The nanobody covers a stretch of β-strands on a DUF4625 domain-containing protein from Saprospirales. This surface offers a patch of isoleucines, polar glutamines, exposed backbone and many aspartates, some on neighbouring loops.

Target sequence: MKMLKYSSLLMLALSVMVFTGCDEEDDHDHDHDHNEITINILEPGADEVVADASDVHIHIEVEATDTNHDIDIVLHPDGDVDTKIIDQHMHDHDQKVVFEQDIDLSGYPAGTKFHLEVEACSDHDCEEKVFADVEFSIQ

Starting nanobody and first lead: EVQLVESGGGLVQPGGSLTLSCAASGFLFRSFLMAWYRQAPGKKRELVAFITEIGIPSYMKSVKGRFTISRDNAKNSVYLQMNSLRAEDTAVYYCAAQGENTENAYWGQGTLVTVSS

Co-folded model of the target and the binder:
């Protein structure tokens, strides 16, 4: 697994870091070294050609053996990293975090390729990261 | 000063419809992705729908086909048309604006939608 550094692209997830009554305890620090993150991009599939460009399904599950932290999700057209169609930052301590959205890409020409990229922090300070991506196209 | 002001919430019967509106001021509205989130009591806030600055919409699976997000850059407004409402749609709905710098995300105060017989 290559280690990648990412800057946060989207701050909406910071406001979901609701004040949980400051129930953060030292136990999360002690468990940090055994936290394994698995990113599952269930839809779209790698190199999938999506038949209905008006109804592209995005289904991502991020599983942690201990706890999740920051998760970044970016969707952009191939060769155009500056156009972020999805640019979501999530902060969520659950062991399983689900991102599920259907998006209308029919404004792009048939044959357009897209990159869906997911990054998840293994620790609170995001010193360790897990990365996954898929490419897909539309008809 | 940045403001996002939601309106249109209320009490509605199952199967009914509501239109939520969010009026924005204090920032270059057309350069921002606009989103609707919702939070039911005891649940995490969840992303319901968003619309990019270039008009690409996205929806959570449970609302697709029932909800429509739209934006009007001339009025600095984003809308959520909610049809075929269900009890599980009951929540406080929040308007949010996101720029390229995530430190500049802005939030409204929320509007309550109650779906009950």
């Amino acid at each position: 697994m290559k280690m990648l550094k990412y800057s946060s692209l989207l701050m909406l997830a910071l406001s979901v870091m609701v004040f949980t009554g400051c129930d953060e305890e030292d136990d999360h620090d002690h468990d940090h070294d055994h936290n394994e993150i698995t990113i599952n991009i269930l839809e779209p599939g790698a190199d999938e050609v999506v038949a209905d460009a008006s109804d592209v399904h995005i289904h991502i599950e991020v599983e942690a053996t201990d706890t999740n932290h920051d998760i970044d999700i970016v969707l952009h057209p191939d060769g155009d990293v500056d156009t972020k169609i999805i640019d979501q930052h999530m902060h969520d301590h659950d062991q399983k975090v689900v991102f599920e959205q259907d998006i209308d890409l029919s404004g792009y020409p048939a044959g357009t390729k897209f990159h869906l990229e997911v990054e998840a922090c293994s620790d609170h300070d995001c010193e360790e990261k897990v990365f996954a991506d898929v490419e897909f196209s539309i008809q | 000063e940045v403001q996002l002001v939601e309106s249109g919430g209320g009490l509605v019967q199952p199967g009914g419809s509501l239109t939520l509106s969010c009026a924005a001021s204090g920032f270059l509205f057309r350069s921002f992705l606009m989103a609707w989130y919702r939070q039911a009591p005891g649940k995490k806030r969840e992303l319901v729908a968003f619309i990019t600055e270039i008009g690409i919409p996205s929806y959570m699976k449970s609302v697709k086909g029932r909800f429509t997000i739209s934006r009007d850059n001339a009025k600095n407004s984003v809308y959520l048309q909610m049809n075929s409402l269900r009890a599980e749609d009951t929540a406080v709905y929040y308007c949010a604006a996101q720029g390229e710098n995530t430190e500049n995300a802005y939030w409204g105060q929320g509007t309550l939608v109650t779906v009950s017989s």

Every structure here, like every gain, loss or tie, is computed rather than measured. All mutations are in the binder, and each chain is numbered sequentially, not by an antibody scheme.

## Trial 1

Are P57H, T102F and A105L together favourable or unfavourable for binding?

Result: Neither; they are predicted to be about neutral, and the lead stays. The binder's His57 keeps proline's backbone hydrogen bond to target Asp104. As the pose shifts, binder residue 102 in CDR3 trades target Leu9 for Asp87 and His89, while residue 105 leaves target Met11. These changes may offset one another.

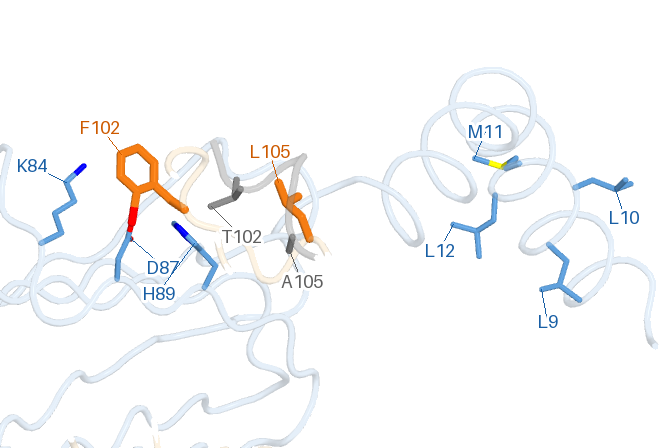
T102F and A105L near target Leu9, Met11, Asp87 and His89, with old side chains gray, new ones orange and target residues blue. These views use one predicted model apiece and draw its polar contacts as dashes; some don't hold up in repeat predictions, and the text doesn't count them.

## Trial 2

Where does the variant with G99P, E100S and A105Q stand relative to the current lead?

Result: Behind it in predicted binding. The binder's Gly99 and Glu100 have no steady target contacts, while its Ala105 rests against target Met11. The variant cannot be placed reliably, so contacts do not reveal the cause, though proline may restrict the shape of CDR3.

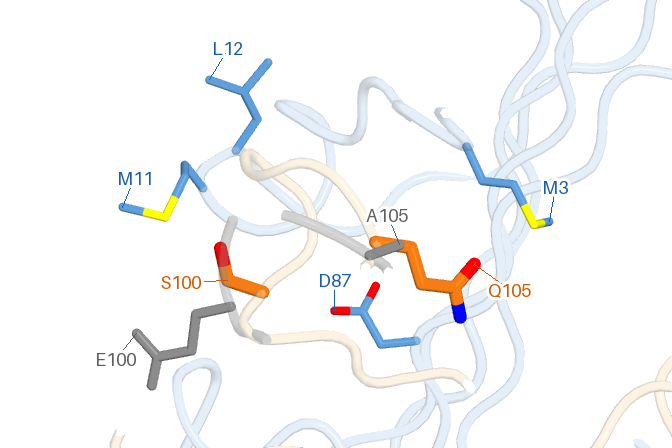
A105Q and E100S with target Met3, Met11, Leu12 and Asp87.

## Trial 3

With Q98F and A105Q, does the nanobody bind less or more avidly than the current lead?

Result: Less avidly, by prediction, and with no dependable pose. The binder's Gln98 only grazes target Asp87 and Gln88, polar neighbours that may suit phenylalanine poorly. A105Q again enlarges the side chain beside target Met11, but its effect is not isolated.

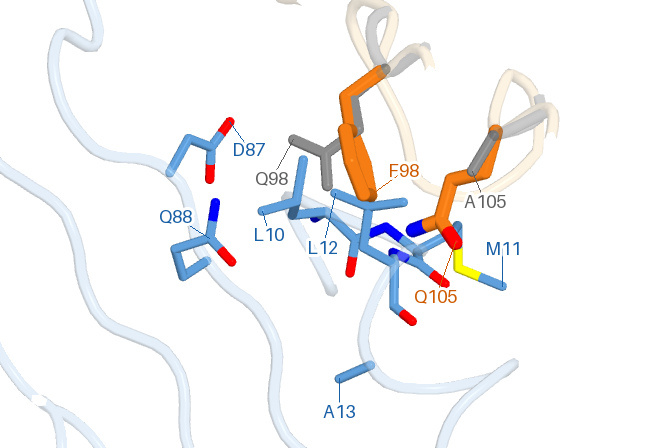
Q98F and A105Q laid onto the lead's pose, near target Met11, Asp87 and Gln88.

## Trial 4

Do P57I and T102S reduce binding to the target?

Result: No, they greatly increase predicted binding, and this variant becomes the current lead. The binder's Ile57 keeps the backbone bond to target Asp104 without proline's packing there. Its Ser102 lies against target Asp87, whereas threonine touches Leu9. The pose shifts, and binder Tyr59 loses its backbone bond to target Gln101. Isoleucine may suit a paired strand, and serine a polar surface, but the two share the credit.

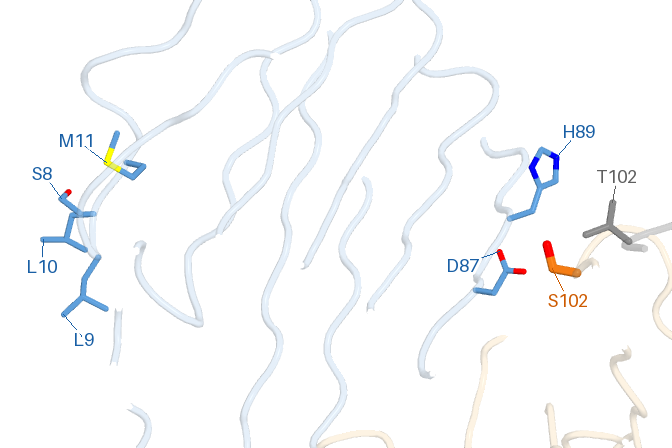
T102S with target Leu9, Asp87 and His89.

## Trial 5

Is the pair S58H and E100Y favourable or unfavourable for binding?

Result: Strongly unfavourable in the model, with no clear placement. The binder's Ser58 hydrogen-bonds to target Gln101 and the Asp102 backbone while touching Ile103, and histidine is probably too large for that niche. Binder Glu100 only brushes target Asp87, so it has less contact to lose.

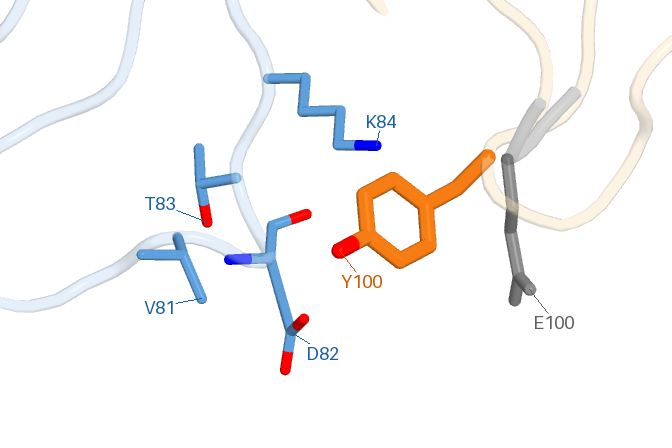
E100Y laid onto the lead's pose, beside target Val81, Asp82, Thr83 and Lys84.

## Trial 6

Where do I56A and Y59R leave the nanobody relative to the current lead?

Result: Far behind in computed binding, and without a settled pose. The binder's Ile56 nestles against target Ile85, Ile103 and Tyr108, a hydrophobic patch that alanine would probably underfill. Binder Tyr59 bonds to target Asp102 through its backbone, which arginine could in principle do too.

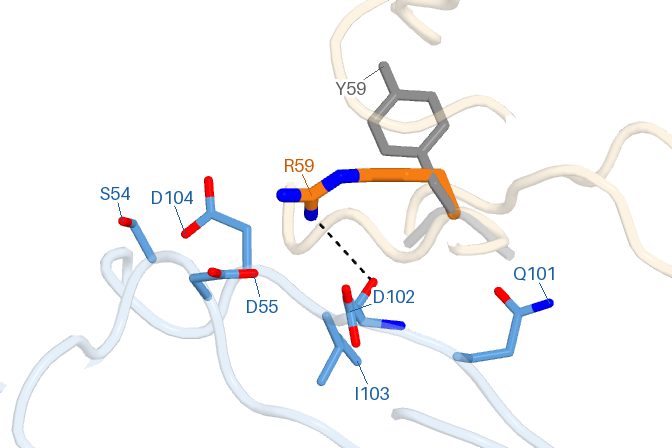
Y59R with target Asp55, Gln101, Asp102 and Asp104.

## Trial 7

Does the variant carrying I56R and Q98F bind less or more avidly than the current lead?

Result: Far less avidly, the prediction says, and no convincing pose emerges. Arginine would bring charge to the hydrophobic patch under binder Ile56. In this lead, binder Gln98 hydrogen-bonds to the backbone of target Asp87, which a phenylalanine side chain cannot do. Either change could hurt.

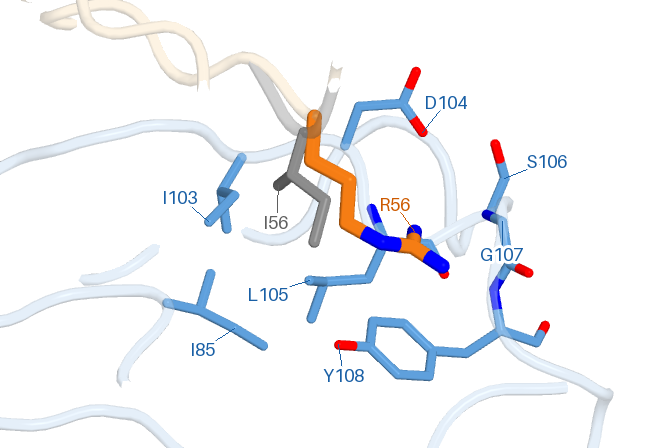
I56R laid onto the lead's pose, by target Ile85, Ile103 and Tyr108.

## Trial 8

Do L33F and I56L reduce binding?

Result: Yes, predicted binding falls sharply. The binder's Phe33 packs against target Ile85, which Leu33 only skims. Its Leu56 retains target Ile85 and Tyr108 but loses Ile103. This suggests that isoleucine's shape matters as well as its hydrophobicity, although the added ring may also be responsible.

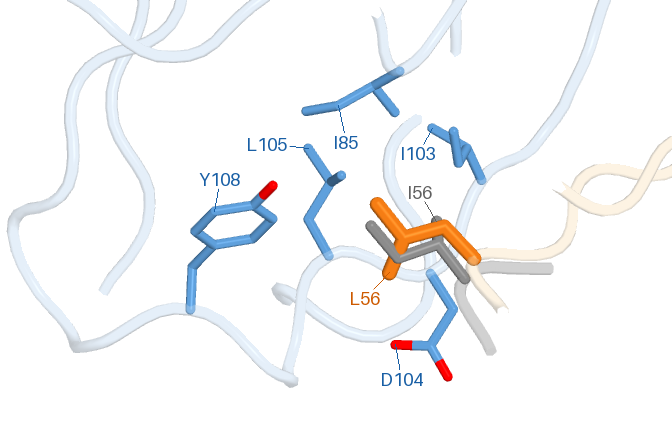
I56L with target Ile85, Ile103 and Tyr108.

## Trial 9

Are I57P, S58D and E103P favourable or unfavourable as a set?

Result: Very unfavourable for modelled binding, leaving the pose uncertain. I57P restores the starting residue opposite target Asp104. S58D replaces a hydrogen-bonding hydroxyl with a negative charge that the acidic strand may repel. Binder Glu103 has no steady contact, but proline there could distort CDR3.

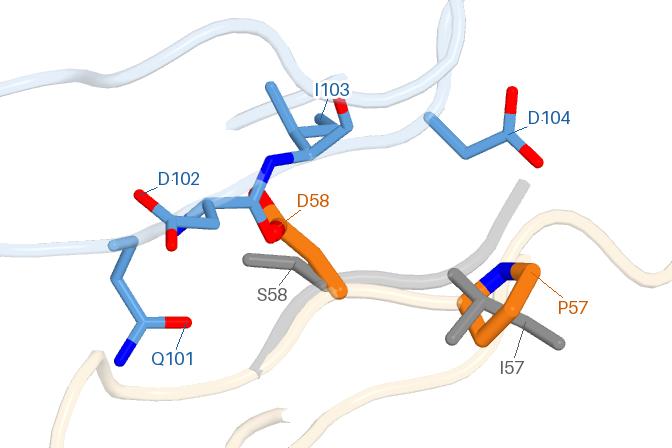
S58D and I57P laid onto the lead's pose, along target Gln101 to Asp104.

## Trial 10

Where does the variant with S58K and S102N stand against the current lead?

Result: Far behind in expected binding, with no reliable placement. Lysine might seem suited to an acidic target, but it probably cannot fit where binder Ser58 bonds to target Gln101 and Asp102. S102N also adds bulk against target Asp87.

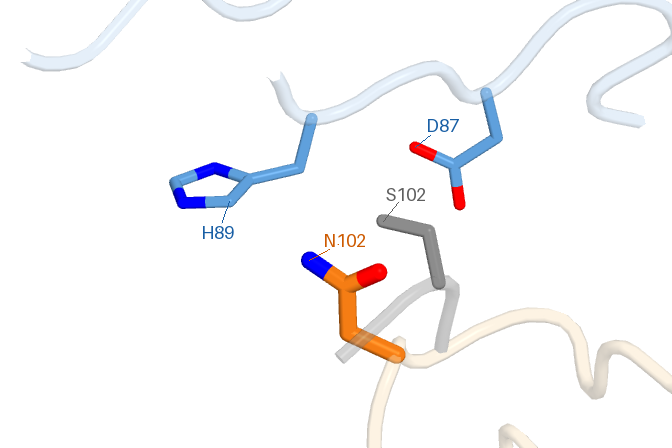
S102N laid onto the lead's pose, beside target Asp87 and His89.

## Trial 11

Do L33V and Y59N make the nanobody bind less or more avidly than the current lead?

Result: More avidly, as modelled, and both are carried forward. The binder's Val33 gives up a faint contact with target Ile85. Its Asn59 keeps the backbone bond to target Asp102 and adds one to Gln101. Binder Lys64 gains packing against target Asp55 and a salt bridge to Asp102, while binder Phe50 loses target Ile103. The polar gains may outweigh the lost packing.

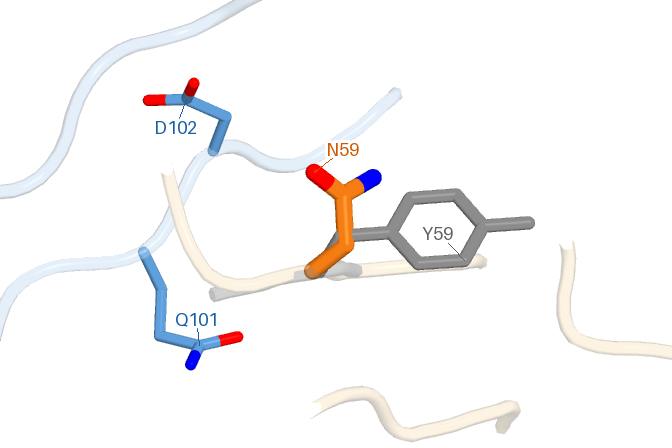
Y59N with target Gln101 and Asp102.

## Trial 12

Do F50E and I57T reduce binding to the target?

Result: Yes, by a large predicted margin, and the pose is unresolved. The binder's Phe50 rests on target Ile86, where burying a charged glutamate would probably be costly. Threonine could in principle keep isoleucine's backbone bond to target Asp104, but is not tested alone.

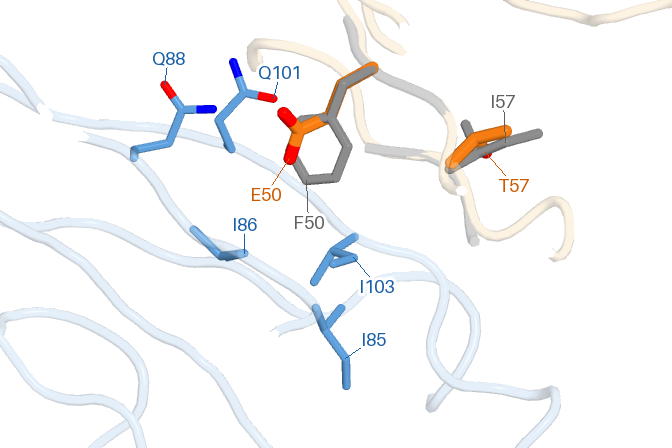
F50E and I57T laid onto the lead's pose, with target Ile85, Ile86 and Ile103.

## Trial 13

Is the combination of F32Y, N59Y and N101G favourable or unfavourable?

Result: Favourable for predicted binding, so it becomes the current lead. The binder's restored Tyr59 keeps the backbone bond to target Asp102 but drops the one to Gln101. Before and after, binder residue 32 has no steady contact and residue 101 only grazes target Asp87.

Elsewhere, binder Leu47 gains target Gln88 and Phe99, binder Phe50 regains target Ile103, and binder Lys64 loses its packing against target Asp55. Better packing overall may explain the gain, which the mutated residues' own contacts do not.

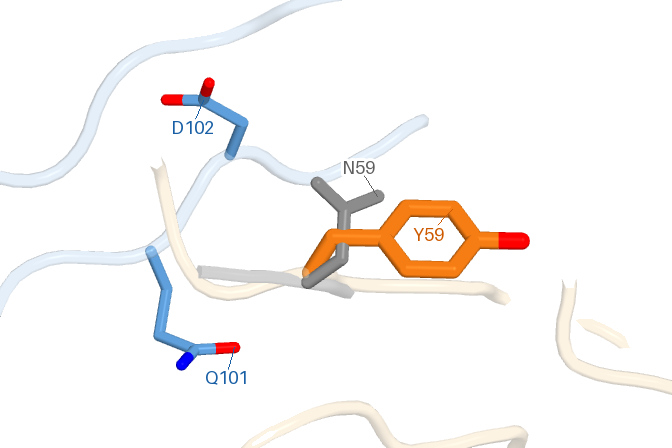
N59Y with target Gln101 and Asp102.

## Trial 14

Where does the variant with I56R and E103P stand relative to the current lead?

Result: Far behind in predicted binding, with no trustworthy pose. The binder's Glu103 now touches target His89 and sits near the like-charged Asp72. Any relief from removing that charge seems outweighed by arginine at the target's hydrophobic patch, proline in CDR3, or both.

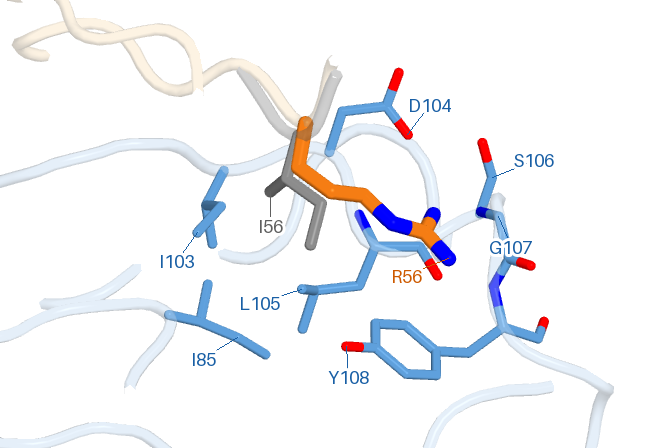
I56R laid onto the lead's pose, near target Ile85, Ile103 and Tyr108.

## Trial 15

With F50A and G101A, does the nanobody bind less or more avidly than the current lead?

Result: Far less avidly, by computation. The binder's Phe50 spans target Ile85, Ile86 and Ile103, and alanine holds none of them. G101A loses a faint touch on target Asp87. Binder Ile56 also leaves target Ile103, and binder Ser58 and Ser102 lose bonds to the backbones of target Asp102 and Asp87, respectively. New contacts from binder Lys44 to target Asp94 and binder Gln98 to target Asp87 do not compensate. The missing ring is the likelier cause.

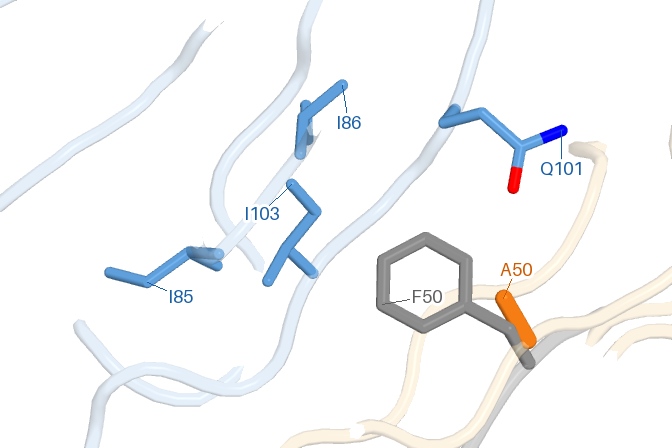
F50A with target Ile85, Ile86, Gln101 and Ile103.

## Which design ranks highest?

The variant from trial 13 does, with predicted binding far better than the start. It carries F32Y, L33V, P57I, N101G and T102S.

Final sequence: EVQLVESGGGLVQPGGSLTLSCAASGFLFRSYVMAWYRQAPGKKRELVAFITEIGIISYMKSVKGRFTISRDNAKNSVYLQMNSLRAEDTAVYYCAAQGEGSENAYWGQGTLVTVSS

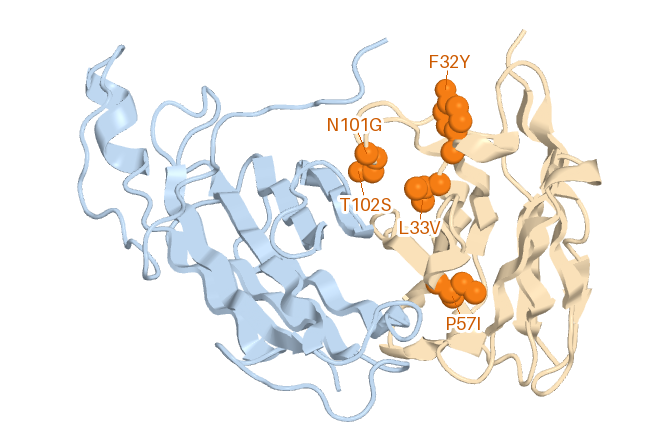
The final complex, with the target pale blue, the binder pale orange and side chains that differ from the start as orange spheres.

## What does this target want from a binder?

The predictions favour hydrophobic cover from CDR2: an aromatic Phe50 over target Ile85, Ile86 and Ile103, and a branched Ile56 against target Ile85, Ile103 and Tyr108. Binder residues 57 and 59 pair by backbone with target Asp104 and Asp102 and accept some variety, with isoleucine and tyrosine in the best design. Between them, a small, hydrogen-bonding Ser58 is preferred. In CDR3, the small, polar Ser102 bonds to the backbone of target Asp87 and His89.

The framework, never mutated here, also contributes. Binder Tyr37 and Leu47 hydrogen-bond to target Gln88 and Gln101, respectively, while binder Lys44 and Lys64 form salt bridges with target aspartates.

The predictions disfavour variants that shrink or charge binder position 50, replace Ile56 even with leucine, put bulk or charge at 58, place phenylalanine at 98, or add proline at 99 or 103. Because every trial combines mutations, these preferences for single positions remain inferences.